# Side-chain swaps in a nanobody against an Alkalibaculum B12-binding domain protein

The starting design is a 122-residue nanobody that sits against a helical face of its target, a B12-binding N-terminal domain-containing protein from Alkalibaculum.

Target sequence: MIDYEGFSKALGKLHEEEALRLAHEFINSDPNEEEEKLFMKAAQNGIDTVAEQFEMRKYSVGELIYAKEILSQIMDMILPKMHAVES

Starting nanobody: QVQLVESGGGSAQPGGSLRLSCAVSGSISGLAIIGWFRQAPGKQRELVARIFDFIFYTNYADSVKGRFTISRDNGWNTVYLQSNSLKPEDSAVYYCNVLVINPRRREEYDYWGQGTQVTVSS

Modelled complex:
């Protein structure tokens, strides 16, 4: 069972270990196209949170850099095994 | 150094469209946040639309959602604002903005264009 809400939350809070663990669980579940869309939406929701925290000055450029690093690791893990690249 | 030059402003009728362009020259060495802001006479400069390209996030002011679209080309040579269903309250000077973040030095550099006037007749 993929925990999309938990992943969004972990990513938005920059909880790297939990976000990476959930992404690994997702891709190893052999997801179909719909599950891939839901996971990418969850990633987007987590990223929306990071950007909102930056706009509210609760996060700084350091948090944006860290978010980018976490997201890059997730994409490196999952994109080679996904059916299509989202644009 | 990054230089920004806006174009595509002008006059429009209510309900019309304009496509604003921002030519970006120089090189961006780092992460980029790119946006359009606007300032009407007697008002503060306000966000219109912003892309956080390195995390795939795009934000719009509530007043333009569904009517305006920010985009850019793959090489970061040009940033666009497609402005549809224009209203008199959209009349303002529109500014392109780029915030460049150097992740190694943890430094940020803010660049602004000189602006382009958009006037929507009442």
């Amino acid at each position: 069972m993929i925990d999309y809400e938990g992943f969004s939350k972990a990513l938005g809070k920059l909880h790297e270990e939990e976000a990476l663990r959930l992404a690994h669980e997702f891709i190893n579940s052999d997801p179909n196209e719909e599950e891939e869309k839901l996971f990418m939406k969850a990633a987007q929701n987590g990223i929306d949170t990071v950007a909102e925290q930056f706009e509210m000055r609760k996060y700084s450029v350091g948090e944006l850099i860290y978010a980018k690093e976490i997201l890059s690791q997730i994409m490196d893990m999952i994109l080679p095994k996904m059916h299509a690249v989202e644009s | 150094q990054v230089q920004l030059v806006e174009s595509g402003g002008g006059s429009a009728q209510p309900g019309g469209s304009l496509r604003l362009s921002c030519a970006v020259s120089g090189s961006i060495s780092g992460l980029a946040i790119i946006g359009w802001f606007r300032q009407a006479p007697g008002k503060q400069r306000e966000l219109v639309a912003r892309i956080f390209d390195f995390i795939f996030y795009t934000n719009y002011a509530d007043s333009v959602k569904g009517r305006f679209t920010i985009s850019r080309d793959n090489g970061w040579n040009t940033v666009y604002l497609q402005s549809n269903s224009l209203k008199p309250e959209d009349s303002a000077v529109y500014y392109c903005n780029v915030l460049v973040i150097n992740p190694r030095r943890r430094e940020e550099y803010d660049y602004w264009g000189q602006g382009t006037q958009v006037t929507v007749s009442s």

The interface is mostly hydrophobic. In the binder's CDR2, Phe52, Phe54, Ile55 and Tyr57 cover a patch that includes target Ile47, Ala51, Phe54, Leu64 and Lys68, while binder Arg50 forms a salt bridge with target Glu55. CDR3 rests on target Val61 and Ile65, and CDR1 touches target Phe54 and Lys68. Both chains have a Phe54, so watch the labels. Residue numbers run sequentially along each chain and follow no antibody scheme.

However plausible they look, all structures and binding effects here are computed, not measured.

## Ile55Trp

Built from the starting design, the Ile55Trp candidate is predicted to be the weaker binder. The CDR2 isoleucine nestles among target Ile47, Ala67, Lys68 and Leu71, whereas with tryptophan the complex cannot be modelled reliably. An indole is probably too bulky for that space.

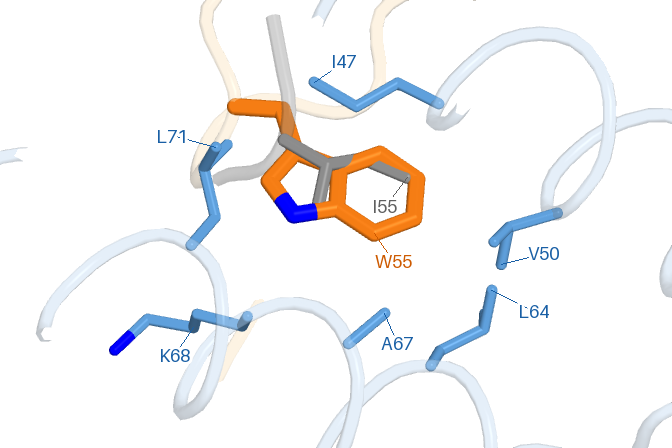
Ile55Trp near target Ile47, Ala67, Lys68 and Leu71, with the old side chain gray, the new one orange and target residues blue. Throughout, dashed lines are the polar contacts of just the one model drawn; the discussion ignores those that don't recur across predictions.

## Phe56Tyr

There is reason to expect that Phe56Tyr leaves binding about where it is. Either ring at this CDR2 position only grazes target Gln44 and Leu71, so the added hydroxyl seems to have little to gain or disturb. The binder keeps Phe56.

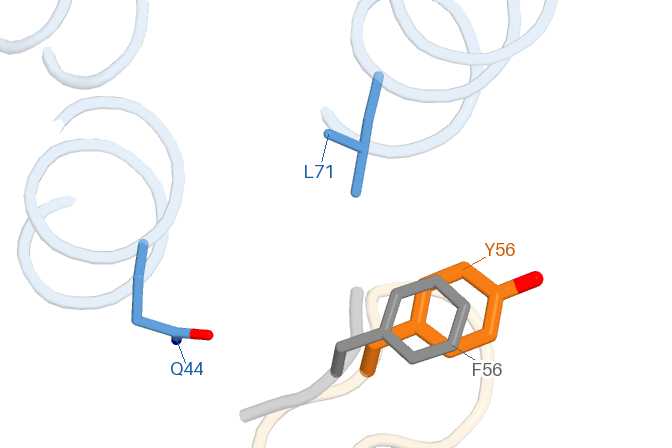
Phe56Tyr beside target Gln44 and Leu71.

## Ile101Tyr

The predicted outcome of Ile101Tyr is a large loss of binding. Binder Ile101, in CDR3, lies against target Val61 and Ile65, and the tyrosine version finds no dependable placement. A long ring with a polar tip likely fits poorly against these aliphatic side chains.

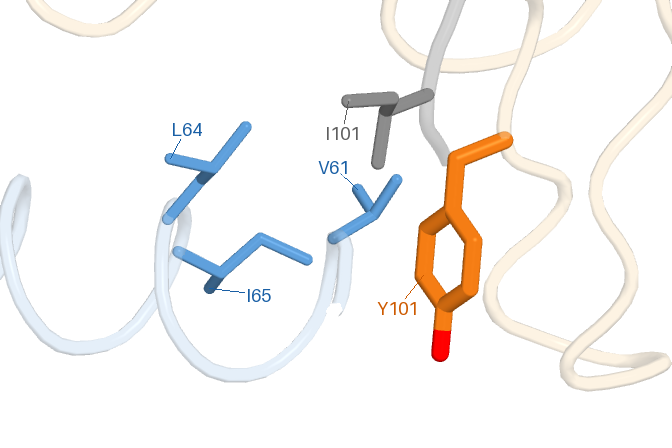
Ile101Tyr with target Val61, Leu64 and Ile65.

## Phe52Trp

In silico, Phe52Trp should raise affinity. The larger CDR2 ring retains target Ala51, Phe54 and Leu64 and also reaches target Glu55, plausibly burying more surface. Elsewhere, binder Tyr57 gains a hydrogen bond to target Asp48, while binder Ile33 loses its packing against target Phe54. This becomes the best design so far.

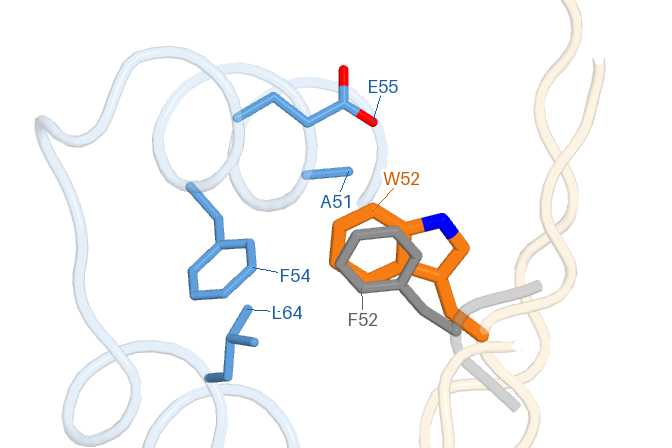
Phe52Trp among target Ala51, Phe54, Glu55 and Leu64.

## Trp52Asn

Made from that new design, Trp52Asn is modelled as a far weaker binder. The indole's contacts with target Ala51, Phe54, Glu55 and Leu64 give way to an uncertain binding mode. A small amide presumably cannot cover this largely nonpolar patch, so the binder keeps Trp52.

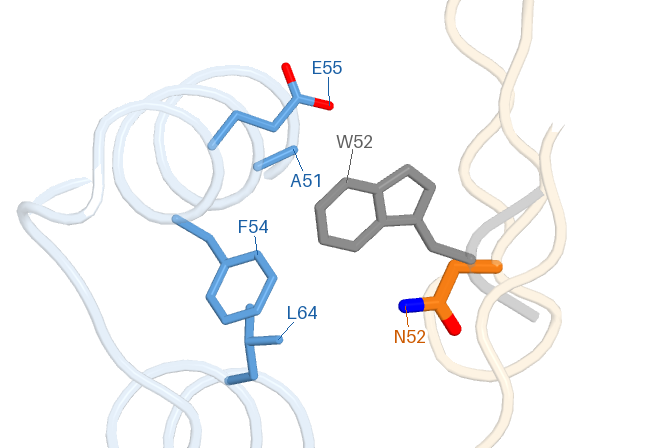
Trp52Asn laid onto the earlier design's pose, with target Ala51, Phe54, Glu55 and Leu64.

## Leu99Phe

We can expect Leu99Phe to weaken binding sharply. In the best design so far, this CDR3 leucine leans on target Phe54. Pairing two aromatic rings might sound attractive, but no convincing complex emerges, perhaps because the rigid ring lacks room.

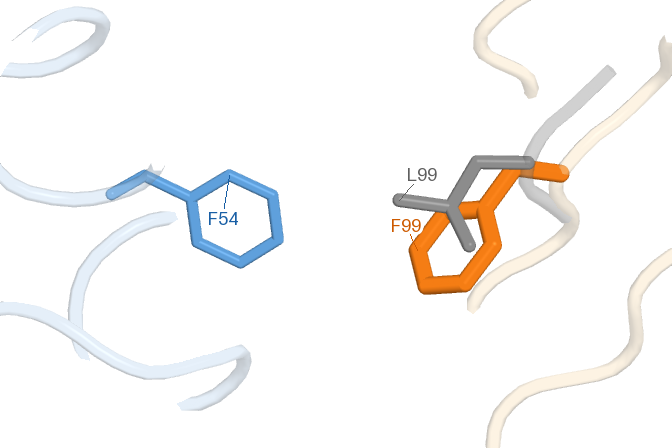
Leu99Phe next to target Phe54.

## Glu108Asp

Glu108Asp results in a steep drop in predicted binding. This CDR3 residue touches target Val61 both before and after, so the contacts do not explain the loss. Aspartate keeps the charge but is one methylene shorter, and that reach may matter.

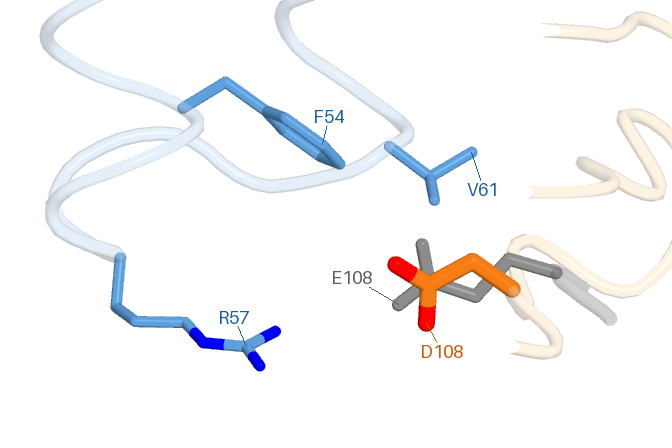
Glu108Asp with target Phe54, Arg57 and Val61.

## Phe54Tyr

Computationally, Phe54Tyr should lower affinity a great deal. The binder's CDR2 phenylalanine sits against target Leu64 and Lys68, but the tyrosine candidate has no trustworthy pose. Burying a hydroxyl without a hydrogen-bond partner is costly, which could be the problem here.

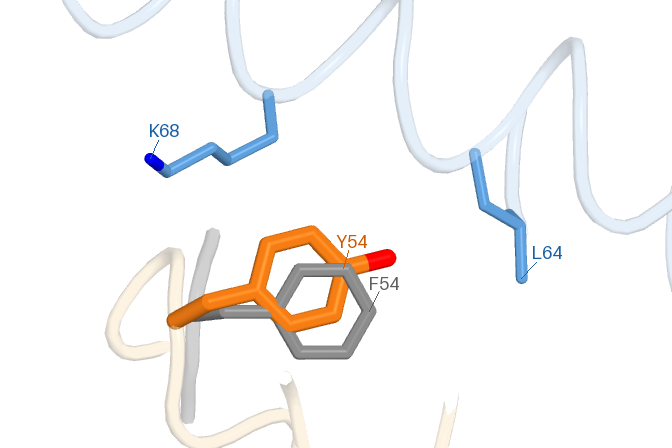
Binder Phe54Tyr against target Leu64 and Lys68.

## Ile33Tyr

The Ile33Tyr candidate is predicted to bind much more weakly than the best design so far. This CDR1 isoleucine now only skims target Phe54 and Leu64, yet tyrosine leaves the docking unresolved. Light contact need not mean spare room, and the ring may crowd neighbouring binder residues.

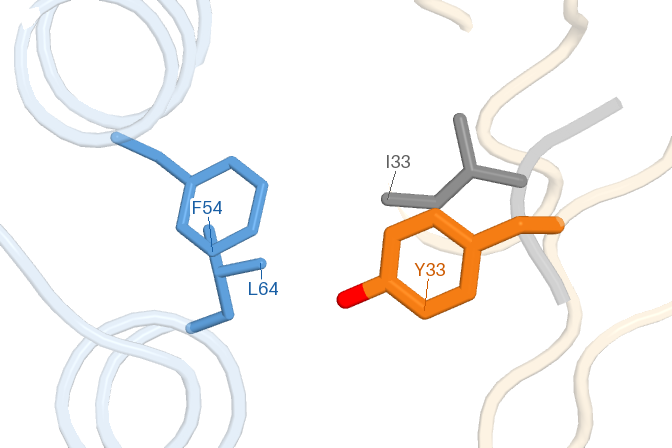
Ile33Tyr near target Phe54 and Leu64.

## Phe56Gln

Phe56Gln can be expected to make binding far weaker. The binder's phenylalanine just brushes target Gln44 and Leu71, and glutamine holds no consistent contact. So little lost contact hardly explains the result. Since tyrosine is tolerated, a ring here may help support CDR2 itself.

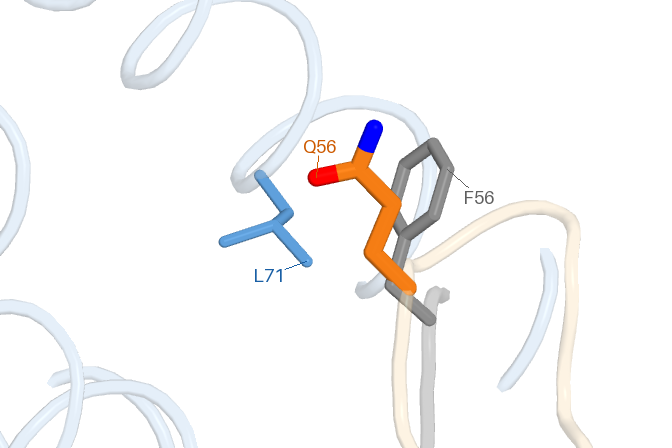
Phe56Gln beside target Leu71.

## Ile55Leu

The computed outcome of Ile55Leu is a large gain in binding. In the Trp52 background, binder Ile55 meets target Ile47, Lys68 and Leu71, while leucine meets Ile47, Ala67 and Lys68. The two are isomers, so shape is the likely explanation: branching one carbon farther from the backbone may seat the side chain better toward target Ala67. Phe52Trp + Ile55Leu is now the best design so far.

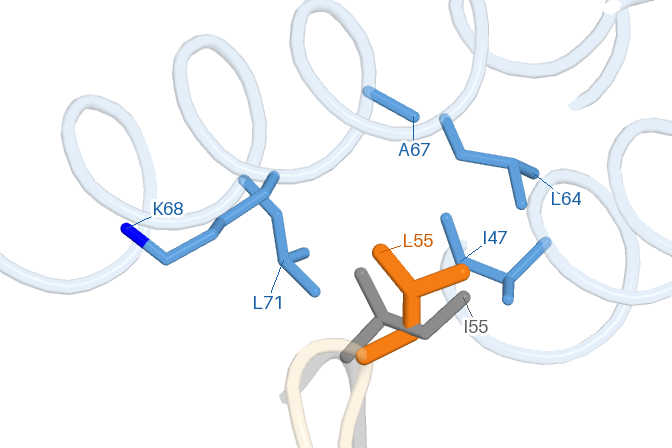
Ile55Leu among target Ile47, Leu64, Ala67, Lys68 and Leu71.

## Tyr57Phe

In silico, Tyr57Phe should make little difference to affinity. The CDR2 ring still lies across target Ile47, Asp48 and Ala51, but the hydrogen bond to Asp48 goes with the hydroxyl. That suggests the packing is worth more than the bond. Binder Tyr57 stays.

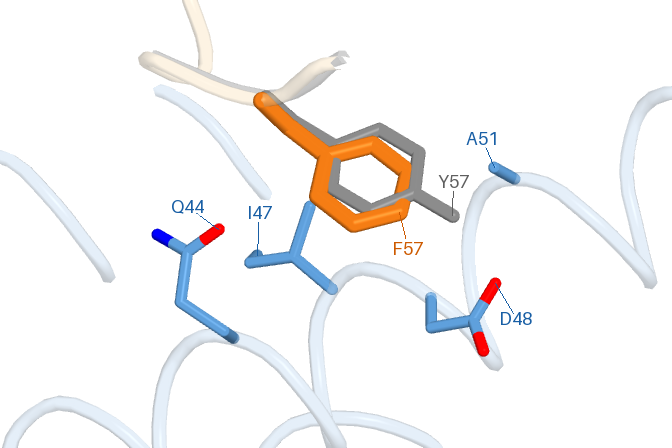
Tyr57Phe with target Gln44, Ile47, Asp48 and Ala51.

## Tyr57Asn

Set against the best design so far, Tyr57Asn is by prediction a much weaker binder. Asparagine still hydrogen-bonds to target Asp48 and touches Ile47, but loses the packing on Asp48 and Ala51. A new contact between binder Ile101 and target Leu64 does not make up for it. This complements the phenylalanine result: the bond apparently cannot replace the ring.

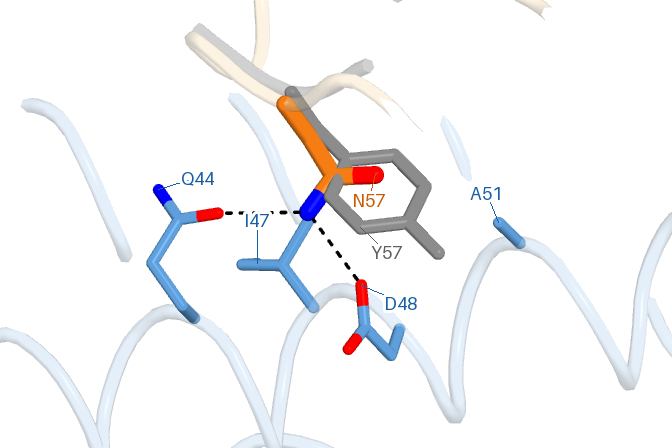
Tyr57Asn with target Gln44, Ile47, Asp48 and Ala51.

## Phe56Gly

The expectation for Phe56Gly is much weaker binding. In the best design so far, the backbone of binder Phe56 hydrogen-bonds to target Gln44, which glycine merely brushes. A backbone bond needs no particular side chain, so the likelier cause is a looser loop, consistent with the ring having a supporting role.

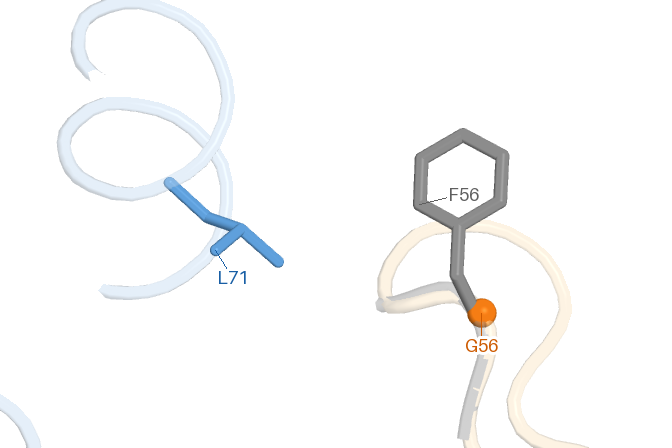
Phe56Gly beside target Leu71.

## Arg106Leu

With Arg106Leu, the predicted result is a loss of binding. Both side chains at this CDR3 position make only glancing contact with target Val61, Gly62 and Ile65. The added hydrophobicity buys no new packing, and the contacts leave the loss unexplained.

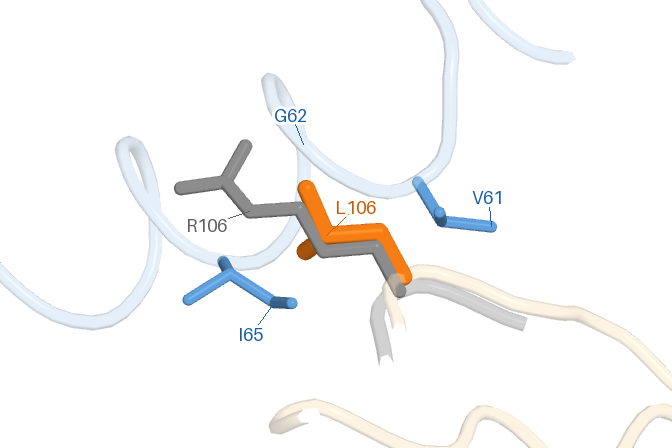
Arg106Leu near target Val61, Gly62 and Ile65.

## Tyr57Arg

According to the modelling, Tyr57Arg should lower affinity. Arginine turns the hydrogen bond with target Asp48 into a salt bridge and retains target Ile47 and Ala51. However, the packing on Asp48 goes, as does the backbone bond from binder Phe56 to target Gln44. Its long chain may partly imitate the ring, which would explain why it fares better than asparagine.

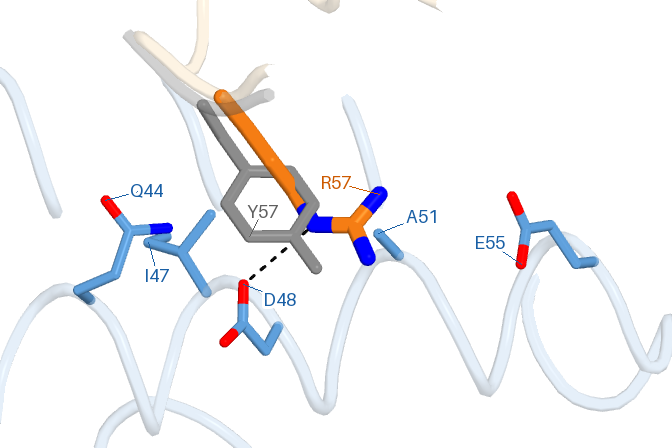
Tyr57Arg with target Gln44, Ile47, Asp48, Ala51 and Glu55.

## Leu55Thr

The Leu55Thr candidate comes out far weaker in predicted binding than the best design so far. Leucine's contacts with target Ile47, Ala67 and Lys68 give way to a complex that cannot be placed with confidence. Threonine is probably too short and polar, just as tryptophan seems too large.

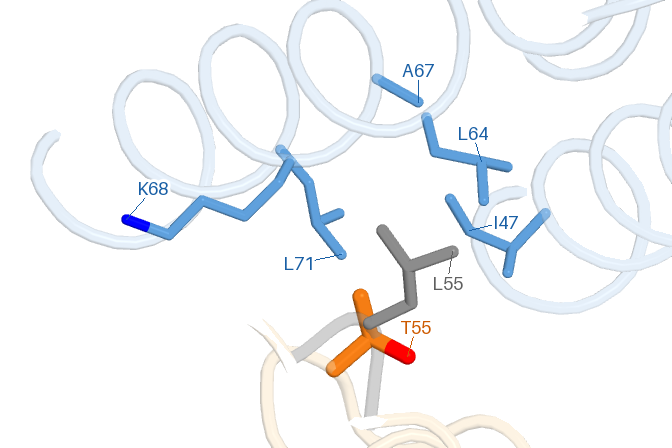
Leu55Thr among target Ile47, Leu64, Ala67, Lys68 and Leu71.

## Ile101Leu

There are grounds to expect that Ile101Leu neither strengthens nor weakens binding much. The CDR3 side chain keeps target Val61 and trades target Ile65 for Leu64. Exchanging one aliphatic neighbour for another looks like an even deal, unlike introducing tyrosine here. The binder keeps Ile101.

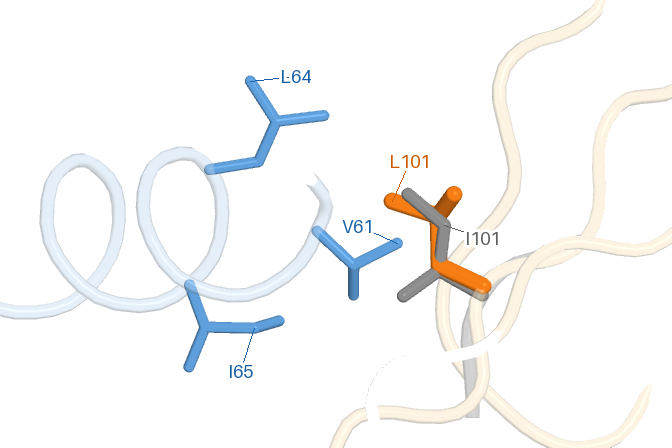
Ile101Leu with target Val61, Leu64 and Ile65.

## Phe54Leu

The modelled outcome of Phe54Leu is weaker binding. The binder's leucine touches the same target residues, Leu64 and Lys68, but presumably covers them less fully than a flat ring. Taken with the larger loss for tyrosine, this suggests a site suited to an aromatic side chain without a polar tip.

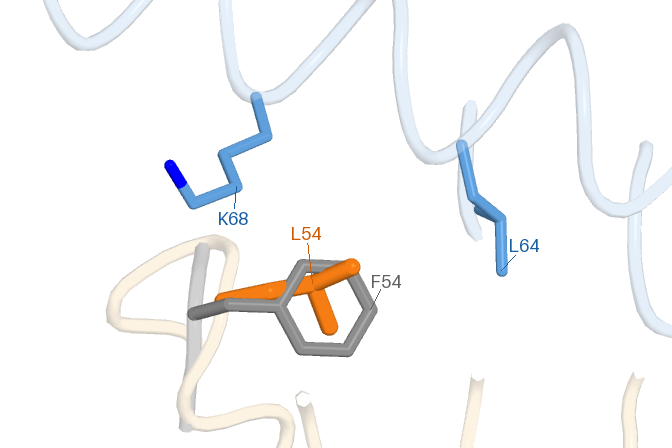
Binder Phe54Leu against target Leu64 and Lys68.

## The resulting design

The best design overall is Phe52Trp + Ile55Leu. It is predicted to bind far better than the starting nanobody, and its interface is modelled with confidence.

Final sequence: QVQLVESGGGSAQPGGSLRLSCAVSGSISGLAIIGWFRQAPGKQRELVARIWDFLFYTNYADSVKGRFTISRDNGWNTVYLQSNSLKPEDSAVYYCNVLVINPRRREEYDYWGQGTQVTVSS

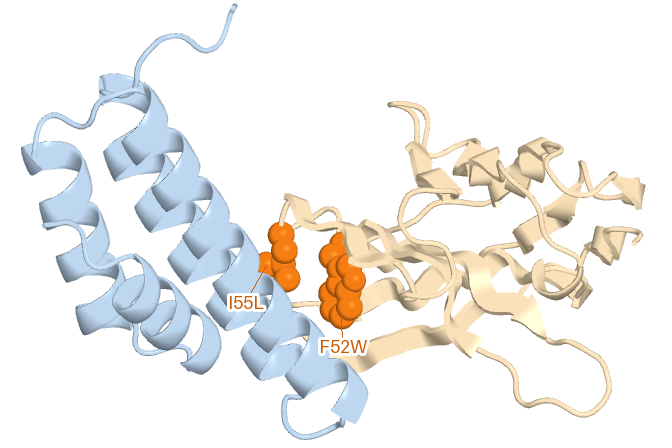
The whole final complex, with the target pale blue, the binder pale orange and the changed side chains, Trp52 and Leu55, as orange spheres.

## What this target wants from a binder

The predictions favor closely fitted hydrophobic packing, led by CDR2. Binder position 52 does best with tryptophan, spread over target Ala51, Phe54, Glu55 and Leu64. Position 55 prefers leucine against target Ile47, Ala67 and Lys68, and binder position 54 prefers phenylalanine against target Leu64 and Lys68. Positions 56 and 57 accept phenylalanine or tyrosine, and at 57 the ring appears to matter more than polar bonding to target Asp48.

In CDR3, the models favor leucine at 99 against target Phe54, isoleucine or leucine at 101 against target Val61, and keeping Arg106 and Glu108. The salt bridge from binder Arg50 to target Glu55 persists, as do binder Leu31 on target Lys68 and binder Pro103 on target Ile65, though no swap tests their value.

The predictions argue against aromatic bulk at binder positions 33, 55, 99 and 101, a hydroxyl at 54, and small polar side chains at 52, 55 or 57. They also advise against treating light contacts as expendable, since removing the ring at binder position 56 carries a large predicted cost.